Interviewer: The target is a YcaO domain-containing protein from Thermomonosporaceae: MRHLDLLAVALKARGWRYVRLYGSGEFAVPVPLLWVYASGVTDDAGALVSVLATSGGAWGYHDARWGRYGFLAPCGDAKAAAERVDRFLKQRLFPGTW

The starting nanobody, numbered sequentially along its chain, is: EVQLVESGGGLVQPGGSLTLSCAASGFTYIPPFMAWYRQAPGKKRELVAGILVPGVTHYMDSVKGRFTISRDNAKNSVYLQMNSLRAEDTAVYYCATSDNDDGTVLDEESFSLWGQGTLVTVSS

Here is the predicted structure of the unmutated complex.
């Protein structure tokens, strides 16, 4: 959860919106997840991010749809991670525009 | 103005089926999460099902396997397919969402926009 909170703040600073699927809400979700999306875009315009352990014993942000194969960035530097996630999302949403 | 309008309620026999609809209008984008709640006479309003984000759904235990929530983005509508209905499903059903989705933990108090409700009566 702490790694996801740090990423969410860094992504919001880059203009992304988010929904936290963790904490004490009514909705039970077995694994903490962060939904990141663009305001005013279609409903498939985002990424579902989780935190998984990497082979080096550290933690990494992953595209949850791909599990262990969805590695996006290491945890520990949320600003750097947000930059990599930002590029990942922009390439999916606006291919060839940046 | 933003609105949620429920429809599809009615009288049905036990074991029957109904489909509830929630049409959303006035939004500048499709809200990422939508939920159905219900309230039976003399009882607390309770969560039934939700679409939390694209591809992620949630159901209360007593309706799992019987109810299915779905979404049609072209019509900006959310549906609740209710099968194998029981007398205890009798309630007013409400759809809900929020116009503020940043950082909010999803619970009943975080939903700022509610429909007027549609009555479902399951009776022999």
């Amino acid at each position: 959860m702490r790694h996801l909170d740090l990423l969410a703040v860094a992504l919001k600073a880059r203009g992304w919106r988010y929904v936290r699927l963790y904490g004490s809400g009514e909705f039970a979700v077995p694994v903490p997840l962060l939904w990141v999306y663009a305001s005013g875009v279609t409903d498939d315009a985002g990424a579902l991010v989780s935190v998984l352990a990497t082979s080096g014993g550290a933690w990494g942000y992953h595209d949850a749809r791909w599990g262990r194969y969805g590695f996006l960035a290491p945890c520990g530097d949320a600003k750097a991670a947000a930059e990599r996630v930002d590029r990942f999302l922009k390439q999916r949403l606006f291919p060839g525009t940046w | 103005e933003v609105q949620l309008v429920e429809s599809g309620g009615g009288l049905v026999q036990p074991g029957g089926s109904l489909t509830l609809s929630c049409a959303a209008s006035g939004f500048t984008y499709i809200p990422p999460f939508m939920a159905w709640y219900r309230q039976a006479p003399g009882k607390k309003r309770e969560l039934v099902a939700g679409i939390l984000v694209p591809g992620v759904t949630h159901y209360m235990d007593s309706v799992k396997g019987r109810f299915t929530i779905s979404r049609d983005n072209a019509k900006n509508s959310v549906y609740l397919q209710m099968n194998s209905l029981r007398a205890e499903d009798t309630a007013v059903y409400y759809c809900a969402t929020s116009d503020n989705d940043d950082g909010t933990v999803l619970d009943e108090e975080s939903f700022s926009l509610w429909g007027q409700g549609t009555l479902v009566t399951v009776s022999s």

Designer: Every structure and outcome here is a computed view of the interface, not a laboratory measurement.

Interviewer: Is a nanobody mutant with Val105Ile and Phe111Tyr, both in CDR3, predicted to bind more strongly or more weakly?

Designer: Neither; predicted binding is equivalent. Val105 only grazes the target, whereas isoleucine rests against the target's Val19. Phe111 lies against the target's Phe27, but tyrosine finds no lasting partner. Gains and losses may offset each other, and the starting sequence remains the working design.

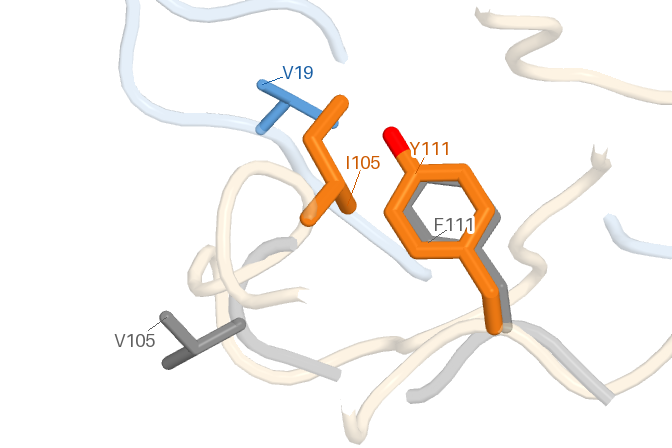
Val105Ile and Phe111Tyr near the target's Val19, with the old binder laid onto the new pose, old side chains gray, new ones orange and the target blue. Dashes in these pictures mark polar contacts in a single prediction; the discussion ignores those that don't recur across predictions.

Interviewer: Is Phe33Arg, in CDR1, harmful or helpful to the modelled complex?

Designer: Roughly neutral. Phenylalanine touches the target's Val19, while arginine makes no steady contact, and the binder's Leu106 picks up the target's Leu21. The ring seems dispensable, but the replacement is not kept.

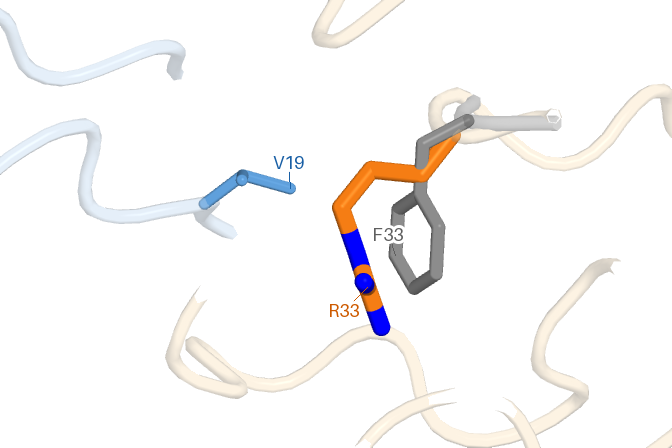
Phe33Arg beside the target's Val19.

Interviewer: How would you characterise the predicted effect of Val53Asp, in CDR2?

Designer: Unfavourable: binding is expected to suffer. Valine sits among the target's Val19, Leu21 and Trp35, and with aspartate the nanobody cannot be placed reliably. A carboxylate probably pays too much for shedding water in such a hydrophobic patch.

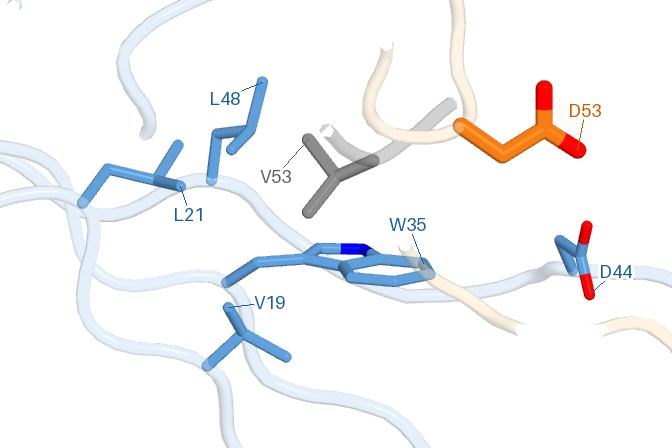
Val53Asp with the target's Val19, Leu21 and Trp35.

Interviewer: Does His58Asp, also in CDR2, make a stronger or a weaker binder in the predictions?

Designer: An equivalent one, so it is not carried forward. Histidine leans on the target's Phe27 and Ala28. Aspartate keeps the Phe27 contact and hydrogen-bonds to the Ala28 backbone, a polar partner that may explain why the charge is tolerated.

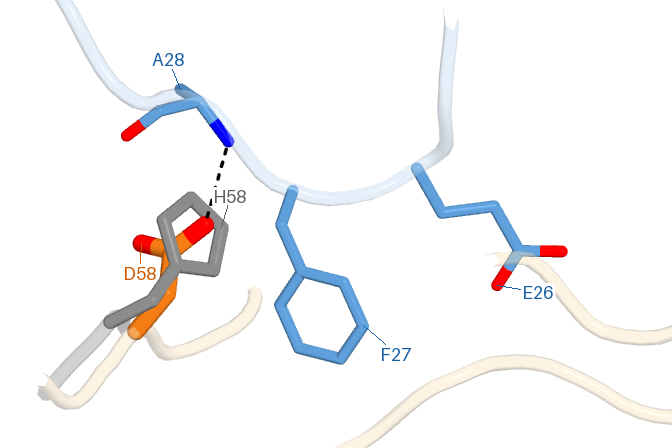
His58Asp with the target's Glu26, Phe27 and Ala28.

Interviewer: Is Thr104Ala, in CDR3, expected to help or harm?

Designer: Neither. Threonine and alanine both merely brush the target's Arg20, so trimming the side chain appears to remove little that this pose depends on. Threonine stays.

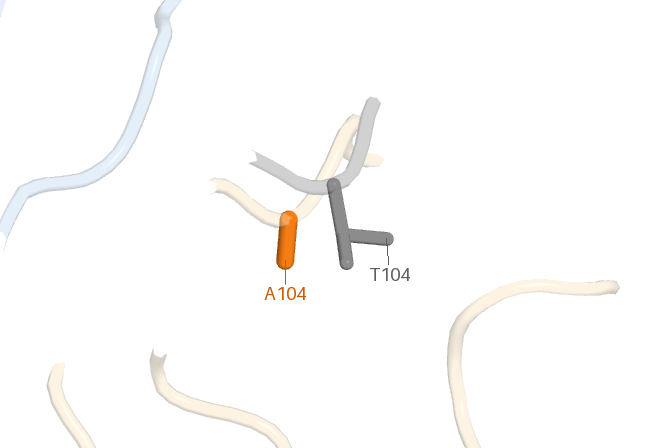
Thr104Ala, with no target residue close enough to draw.

Interviewer: What do Leu52Phe in CDR2 and Asp102Leu in CDR3 do together?

Designer: Predicted binding suffers. Leu52 nestles against the target's Leu21 and Phe27, and Asp102 forms a salt bridge with the target's Lys12. The mutant has no dependable bound arrangement. The larger ring may crowd its neighbours, and leucine cannot form a salt bridge, but the two effects cannot be separated.

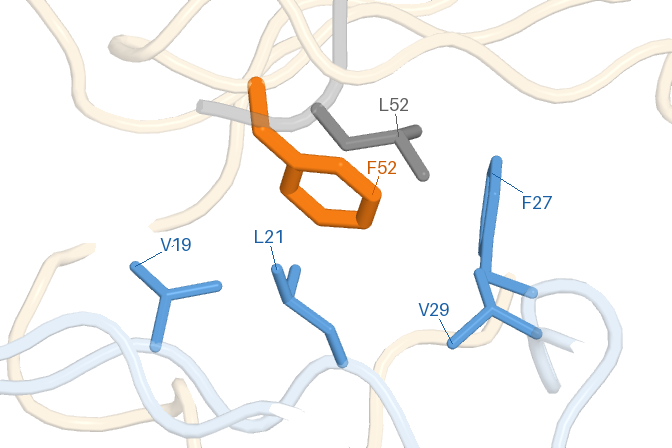
Leu52Phe among the target's Val19, Leu21, Phe27 and Val29.

Interviewer: Which better describes the CDR2 mutant Pro54Val, stronger or weaker than the working design?

Designer: Weaker, by prediction. Proline lies against the target's Trp35, and with valine the binding position becomes uncertain. Both are small and nonpolar, so what matters may be proline's ring shape or its restraint on the loop's backbone.

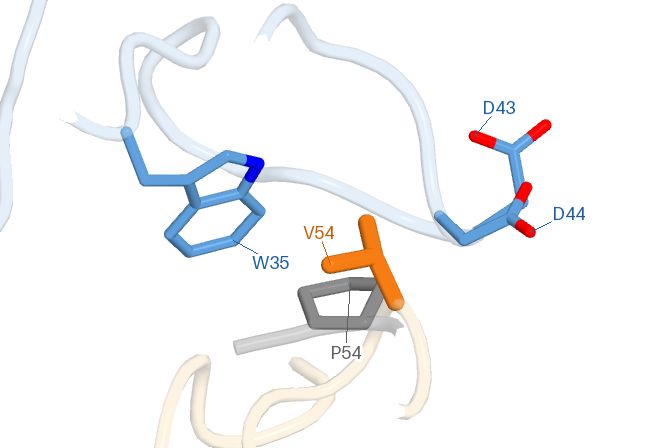
Pro54Val with the target's Trp35, Asp43 and Asp44.

Interviewer: Is Gly50Asn in CDR2, paired with Phe111Val in CDR3, harmful or helpful?

Designer: Harmful to the computed complex, which is no longer well defined. Gly50 just reaches the target's Phe27, and Phe111 rests on that same ring. The earlier mutant containing Phe111Tyr gives up that contact without a net penalty, so crowding at position 50 is plausible, though valine could also contribute.

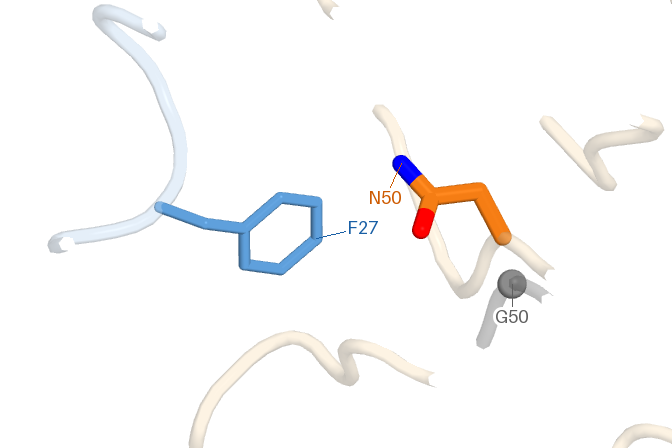
Gly50Asn next to the target's Phe27.

Interviewer: Characterise the effect of Val56Asp in CDR2 with Asp99Asn in CDR3.

Designer: Unfavourable for predicted binding. Val56 skims the target's Leu48, Asp99 has no steady partner on the target, and the mutant yields no trustworthy pose. A charge near leucine might be costly, or CDR3 might change shape; such sparse contacts do not settle it.

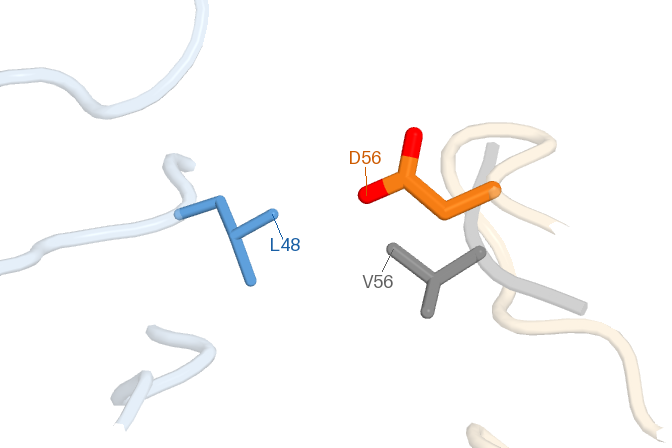
Val56Asp near the target's Leu48.

Interviewer: Should we expect a stronger or a weaker binder from Glu108His, in CDR3?

Designer: Neither; it is predicted to bind equivalently. Glu108 hydrogen-bonds through its backbone to the target's Glu26, with their negative charges close together. Histidine keeps that bond, removes the repulsion, and adds another hydrogen bond and some packing. However, the binder's Asp101 loses its hydrogen bond to the target's Tyr37, perhaps cancelling the benefit. Glutamate stays.

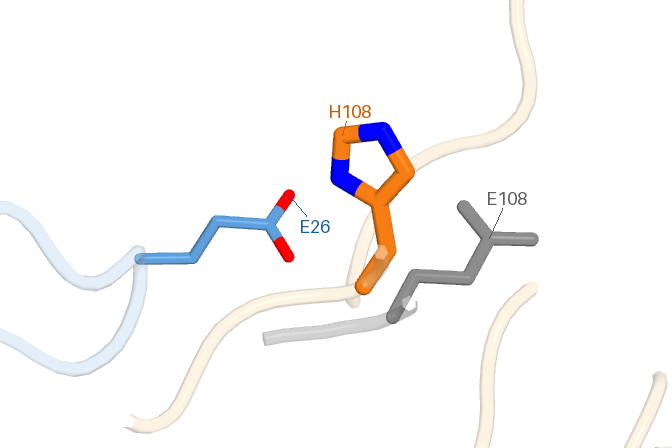
Glu108His beside the target's Glu26.

Interviewer: Does Leu52Phe help or harm when paired with Gly103Gln, in CDR3?

Designer: It is predicted to harm. Leu52 contacts the target's Leu21 and Phe27, and the Gly103 backbone bonds to the target's Arg20; the mutant has no reliable placement. Both mutants with Phe52 fare worse, which casts suspicion on the ring, although losing glycine's flexibility could matter too.

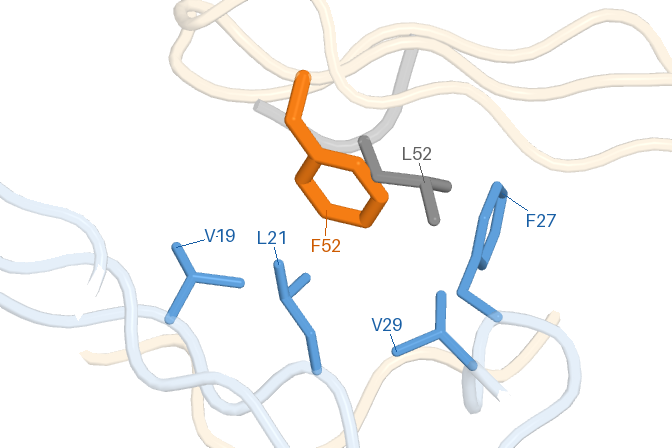
Leu52Phe with the target's Val19, Leu21, Phe27 and Val29.

Interviewer: What is the effect of Val53Met, back in CDR2?

Designer: Modelled binding suffers. Valine's fit against the target's Val19, Leu21 and Trp35 gives way to an uncertain pose. Since both aspartate and the longer, nonpolar methionine do worse, this spot seems to need compact shape as well as hydrophobicity.

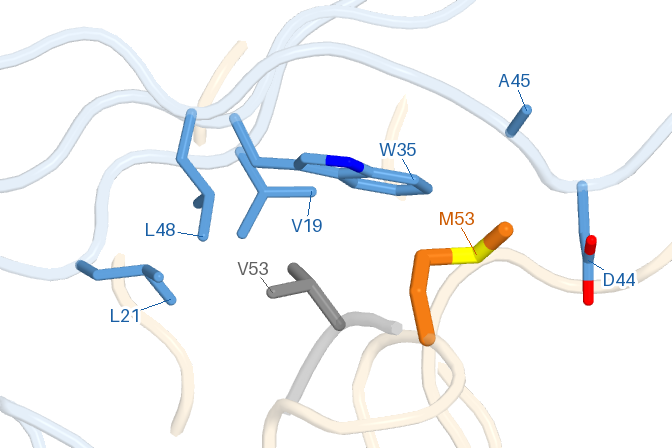
Val53Met with the target's Val19, Leu21, Trp35 and Leu48.

Interviewer: Stronger or weaker with Gly50Arg alone?

Designer: Weaker, as predicted by the structure's loss of a settled binding position. Glycine lies at the edge of the target's Phe27, where arginine would add both bulk and charge. Together with the asparagine mutant, this suggests there is little room for a side chain.

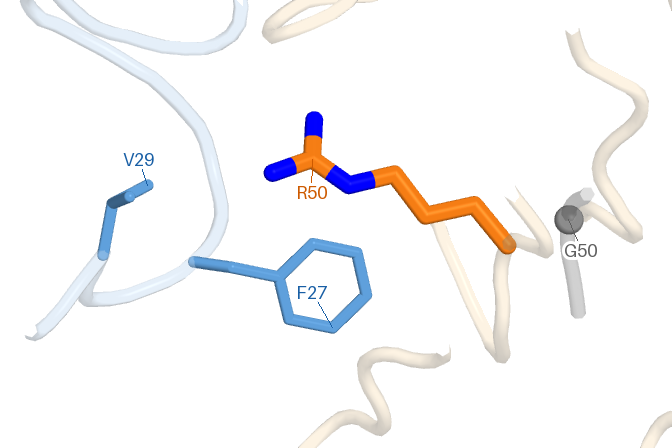
Gly50Arg near the target's Phe27 and Val29.

Interviewer: Are Asp101Pro and Leu106Val, together in CDR3, harmful or helpful?

Designer: Helpful in the prediction, and this mutant becomes the working design. Proline gives up aspartate's salt bridge to the target's Arg17 but still rests against it, and bonds to the target's Tyr37 through its backbone. Val106 keeps a backbone bond with the target's Glu26 while losing leucine's contact with Phe27.

Between them, the binder's Asp102 gains a hydrogen bond to the target's Tyr18 backbone, Gly103 now pairs backbone to backbone with the target's Arg20, and Thr104 bonds to that arginine too. Proline restricts a loop and valine favours extended chains, so they may help CDR3 lie along the target's strand. Neither can be credited alone.

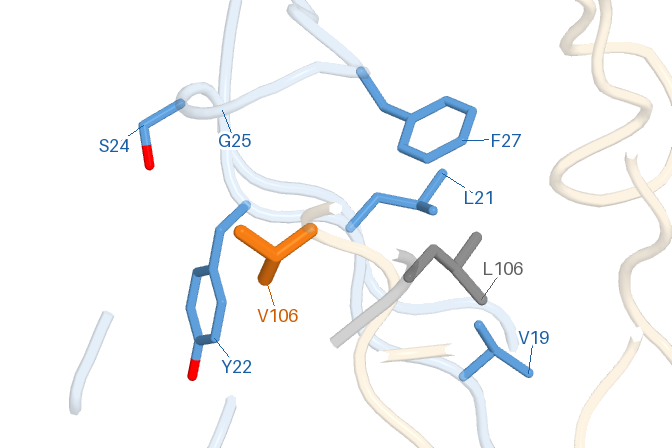
Leu106Val with the target's Val19, Leu21, Tyr22 and Phe27.

Interviewer: On that background, how would you characterise Val105Ile by itself?

Designer: Neutral: predicted binding is unaltered. Val105 now shares a backbone hydrogen bond with the target's Arg20 and touches its Leu21 and Phe27. Isoleucine preserves these and reaches Val19 as well, but the extra contact brings no evident benefit, so valine stays.

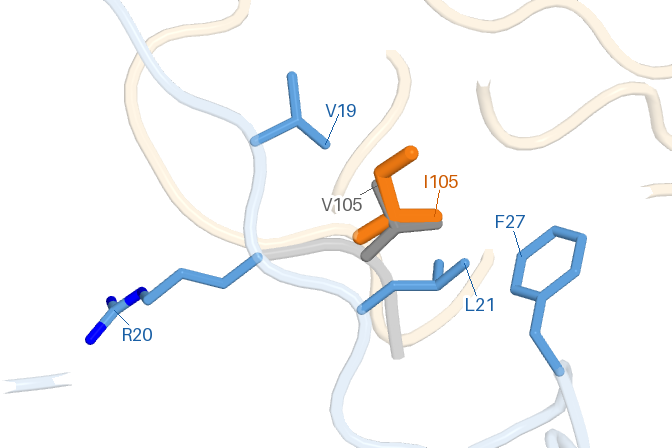
Val105Ile with the target's Val19, Arg20, Leu21 and Phe27.

Interviewer: Is the CDR2 mutant Leu52Ile a stronger or a weaker binder?

Designer: It is computed to be weaker. Isoleucine keeps the target's Leu21 but trades Phe27 for Trp35. The binder's Val53 also parts from the target's Val19 and Leu21, and its Phe111 from Phe27. The two side chains are the same size, so branching closer to the backbone probably disturbs the fit.

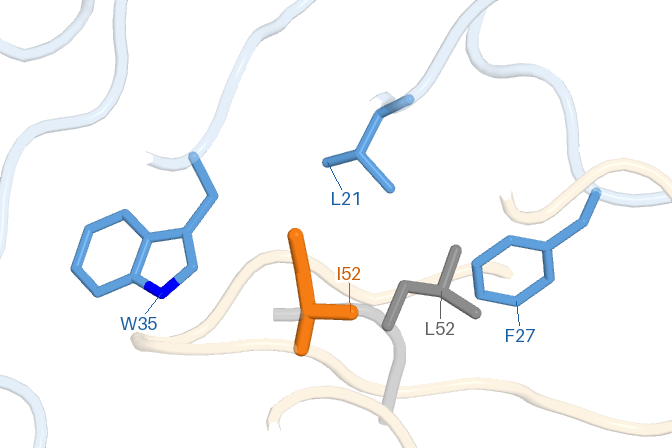
Leu52Ile among the target's Leu21, Phe27 and Trp35.

Interviewer: Does His58Val in CDR2, with Asp102Gly in CDR3, help or harm?

Designer: It harms the predicted complex. Valine still touches the target's Phe27 but lacks histidine's bond to the Glu26 backbone. Glycine loses aspartate's salt bridge to the target's Lys12 and its bond to the Tyr18 backbone. The binder's Leu52 also slips off Phe27. Lost polar anchors are a likely cause, though either replacement could be responsible.

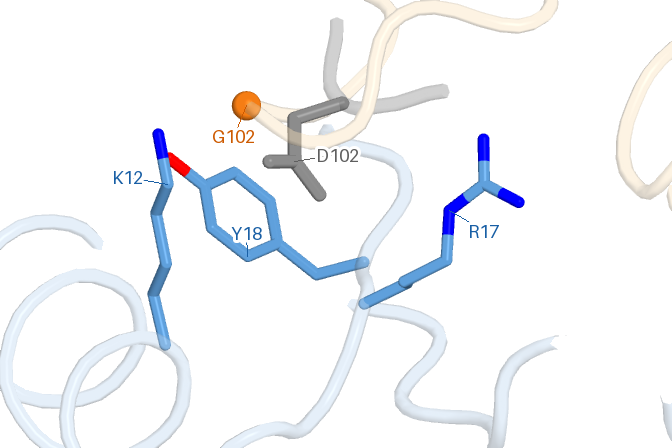
Asp102Gly with the target's Lys12, Arg17 and Tyr18.

Interviewer: Characterise the effect of Asp99Glu, in CDR3.

Designer: Favourable: predicted binding improves greatly, and the replacement joins the working design. Neither residue holds a steady contact with the target, so the effect seems indirect. The binder's Gly103 gains a backbone hydrogen bond to the target's Arg20, Thr104 pairs with that arginine's backbone, and Val105 settles against it. Some contacts go, including the binder's Tyr37 with the target's Glu26, Val53 with Val19, and His58 with Phe27. The longer side chain may let CDR3 realign, but the contacts do not show how.

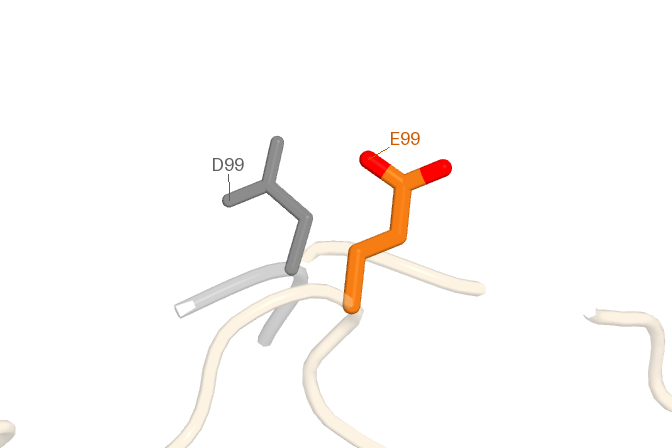
Asp99Glu, with no target residue near enough to show.

Interviewer: Is Thr28His, in CDR1, predicted to be stronger or weaker than that design?

Designer: Weaker, so threonine stays. It lightly touches the target's Gly40 and Val41, while histidine has no lasting contact. So small a change in contacts does not explain the result.

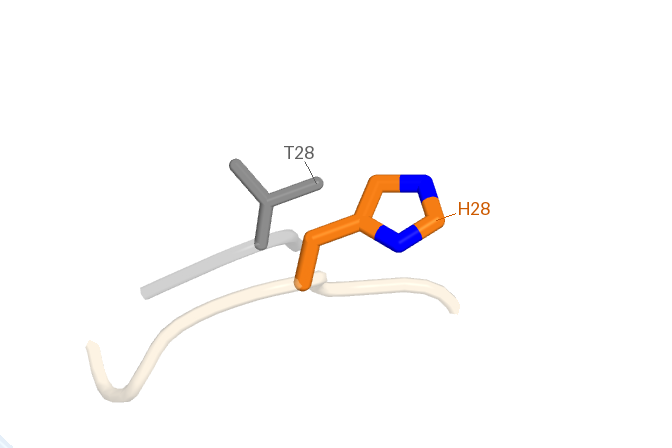
Thr28His, with no target residue within drawing distance.

Interviewer: Which design comes out best overall?

Designer: The one carrying Asp99Glu, Asp101Pro and Leu106Val, predicted to bind far better than the start: EVQLVESGGGLVQPGGSLTLSCAASGFTYIPPFMAWYRQAPGKKRELVAGILVPGVTHYMDSVKGRFTISRDNAKNSVYLQMNSLRAEDTAVYYCATSENPDGTVVDEESFSLWGQGTLVTVSS

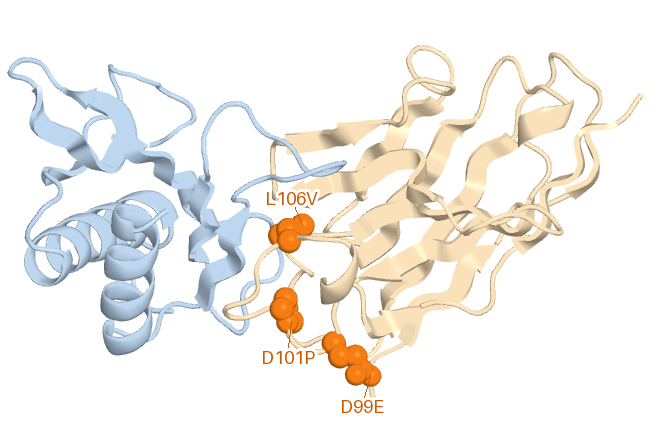
The whole final complex, with the target pale blue, the binder pale orange and the side chains that differ from the start as orange spheres.

Interviewer: What does this target want from a binder?

Designer: The predictions favour closely fitted nonpolar side chains over the target's Val19, Leu21, Phe27 and Trp35. In the binder's CDR2 that means leucine at 52, compact valine at 53 and proline at 54, with glycine leaving room at 50. Pro32, Leu47 and Phe111 add surrounding contacts.

They also favour a CDR3 that runs along the target's strand. In the final model, the binder's Gly103 pairs with the target's Tyr18 backbone, Thr104 and Val106 pair with that of Arg20, and Val106 covers the hydrophobic patch. An acidic residue at 102 meets the target's Lys12. Glutamate at 99, and proline at 101 together with valine at 106, appear to support this arrangement.

The binder's positions 33, 58, 104 and 108 each tolerate a replacement in the starting design, though that may not hold in the final one. What the predictions discourage is added bulk at 50, charge or length at 53, altered shape at 52 or 54, and removing the polar side chains at 58 and 102 together.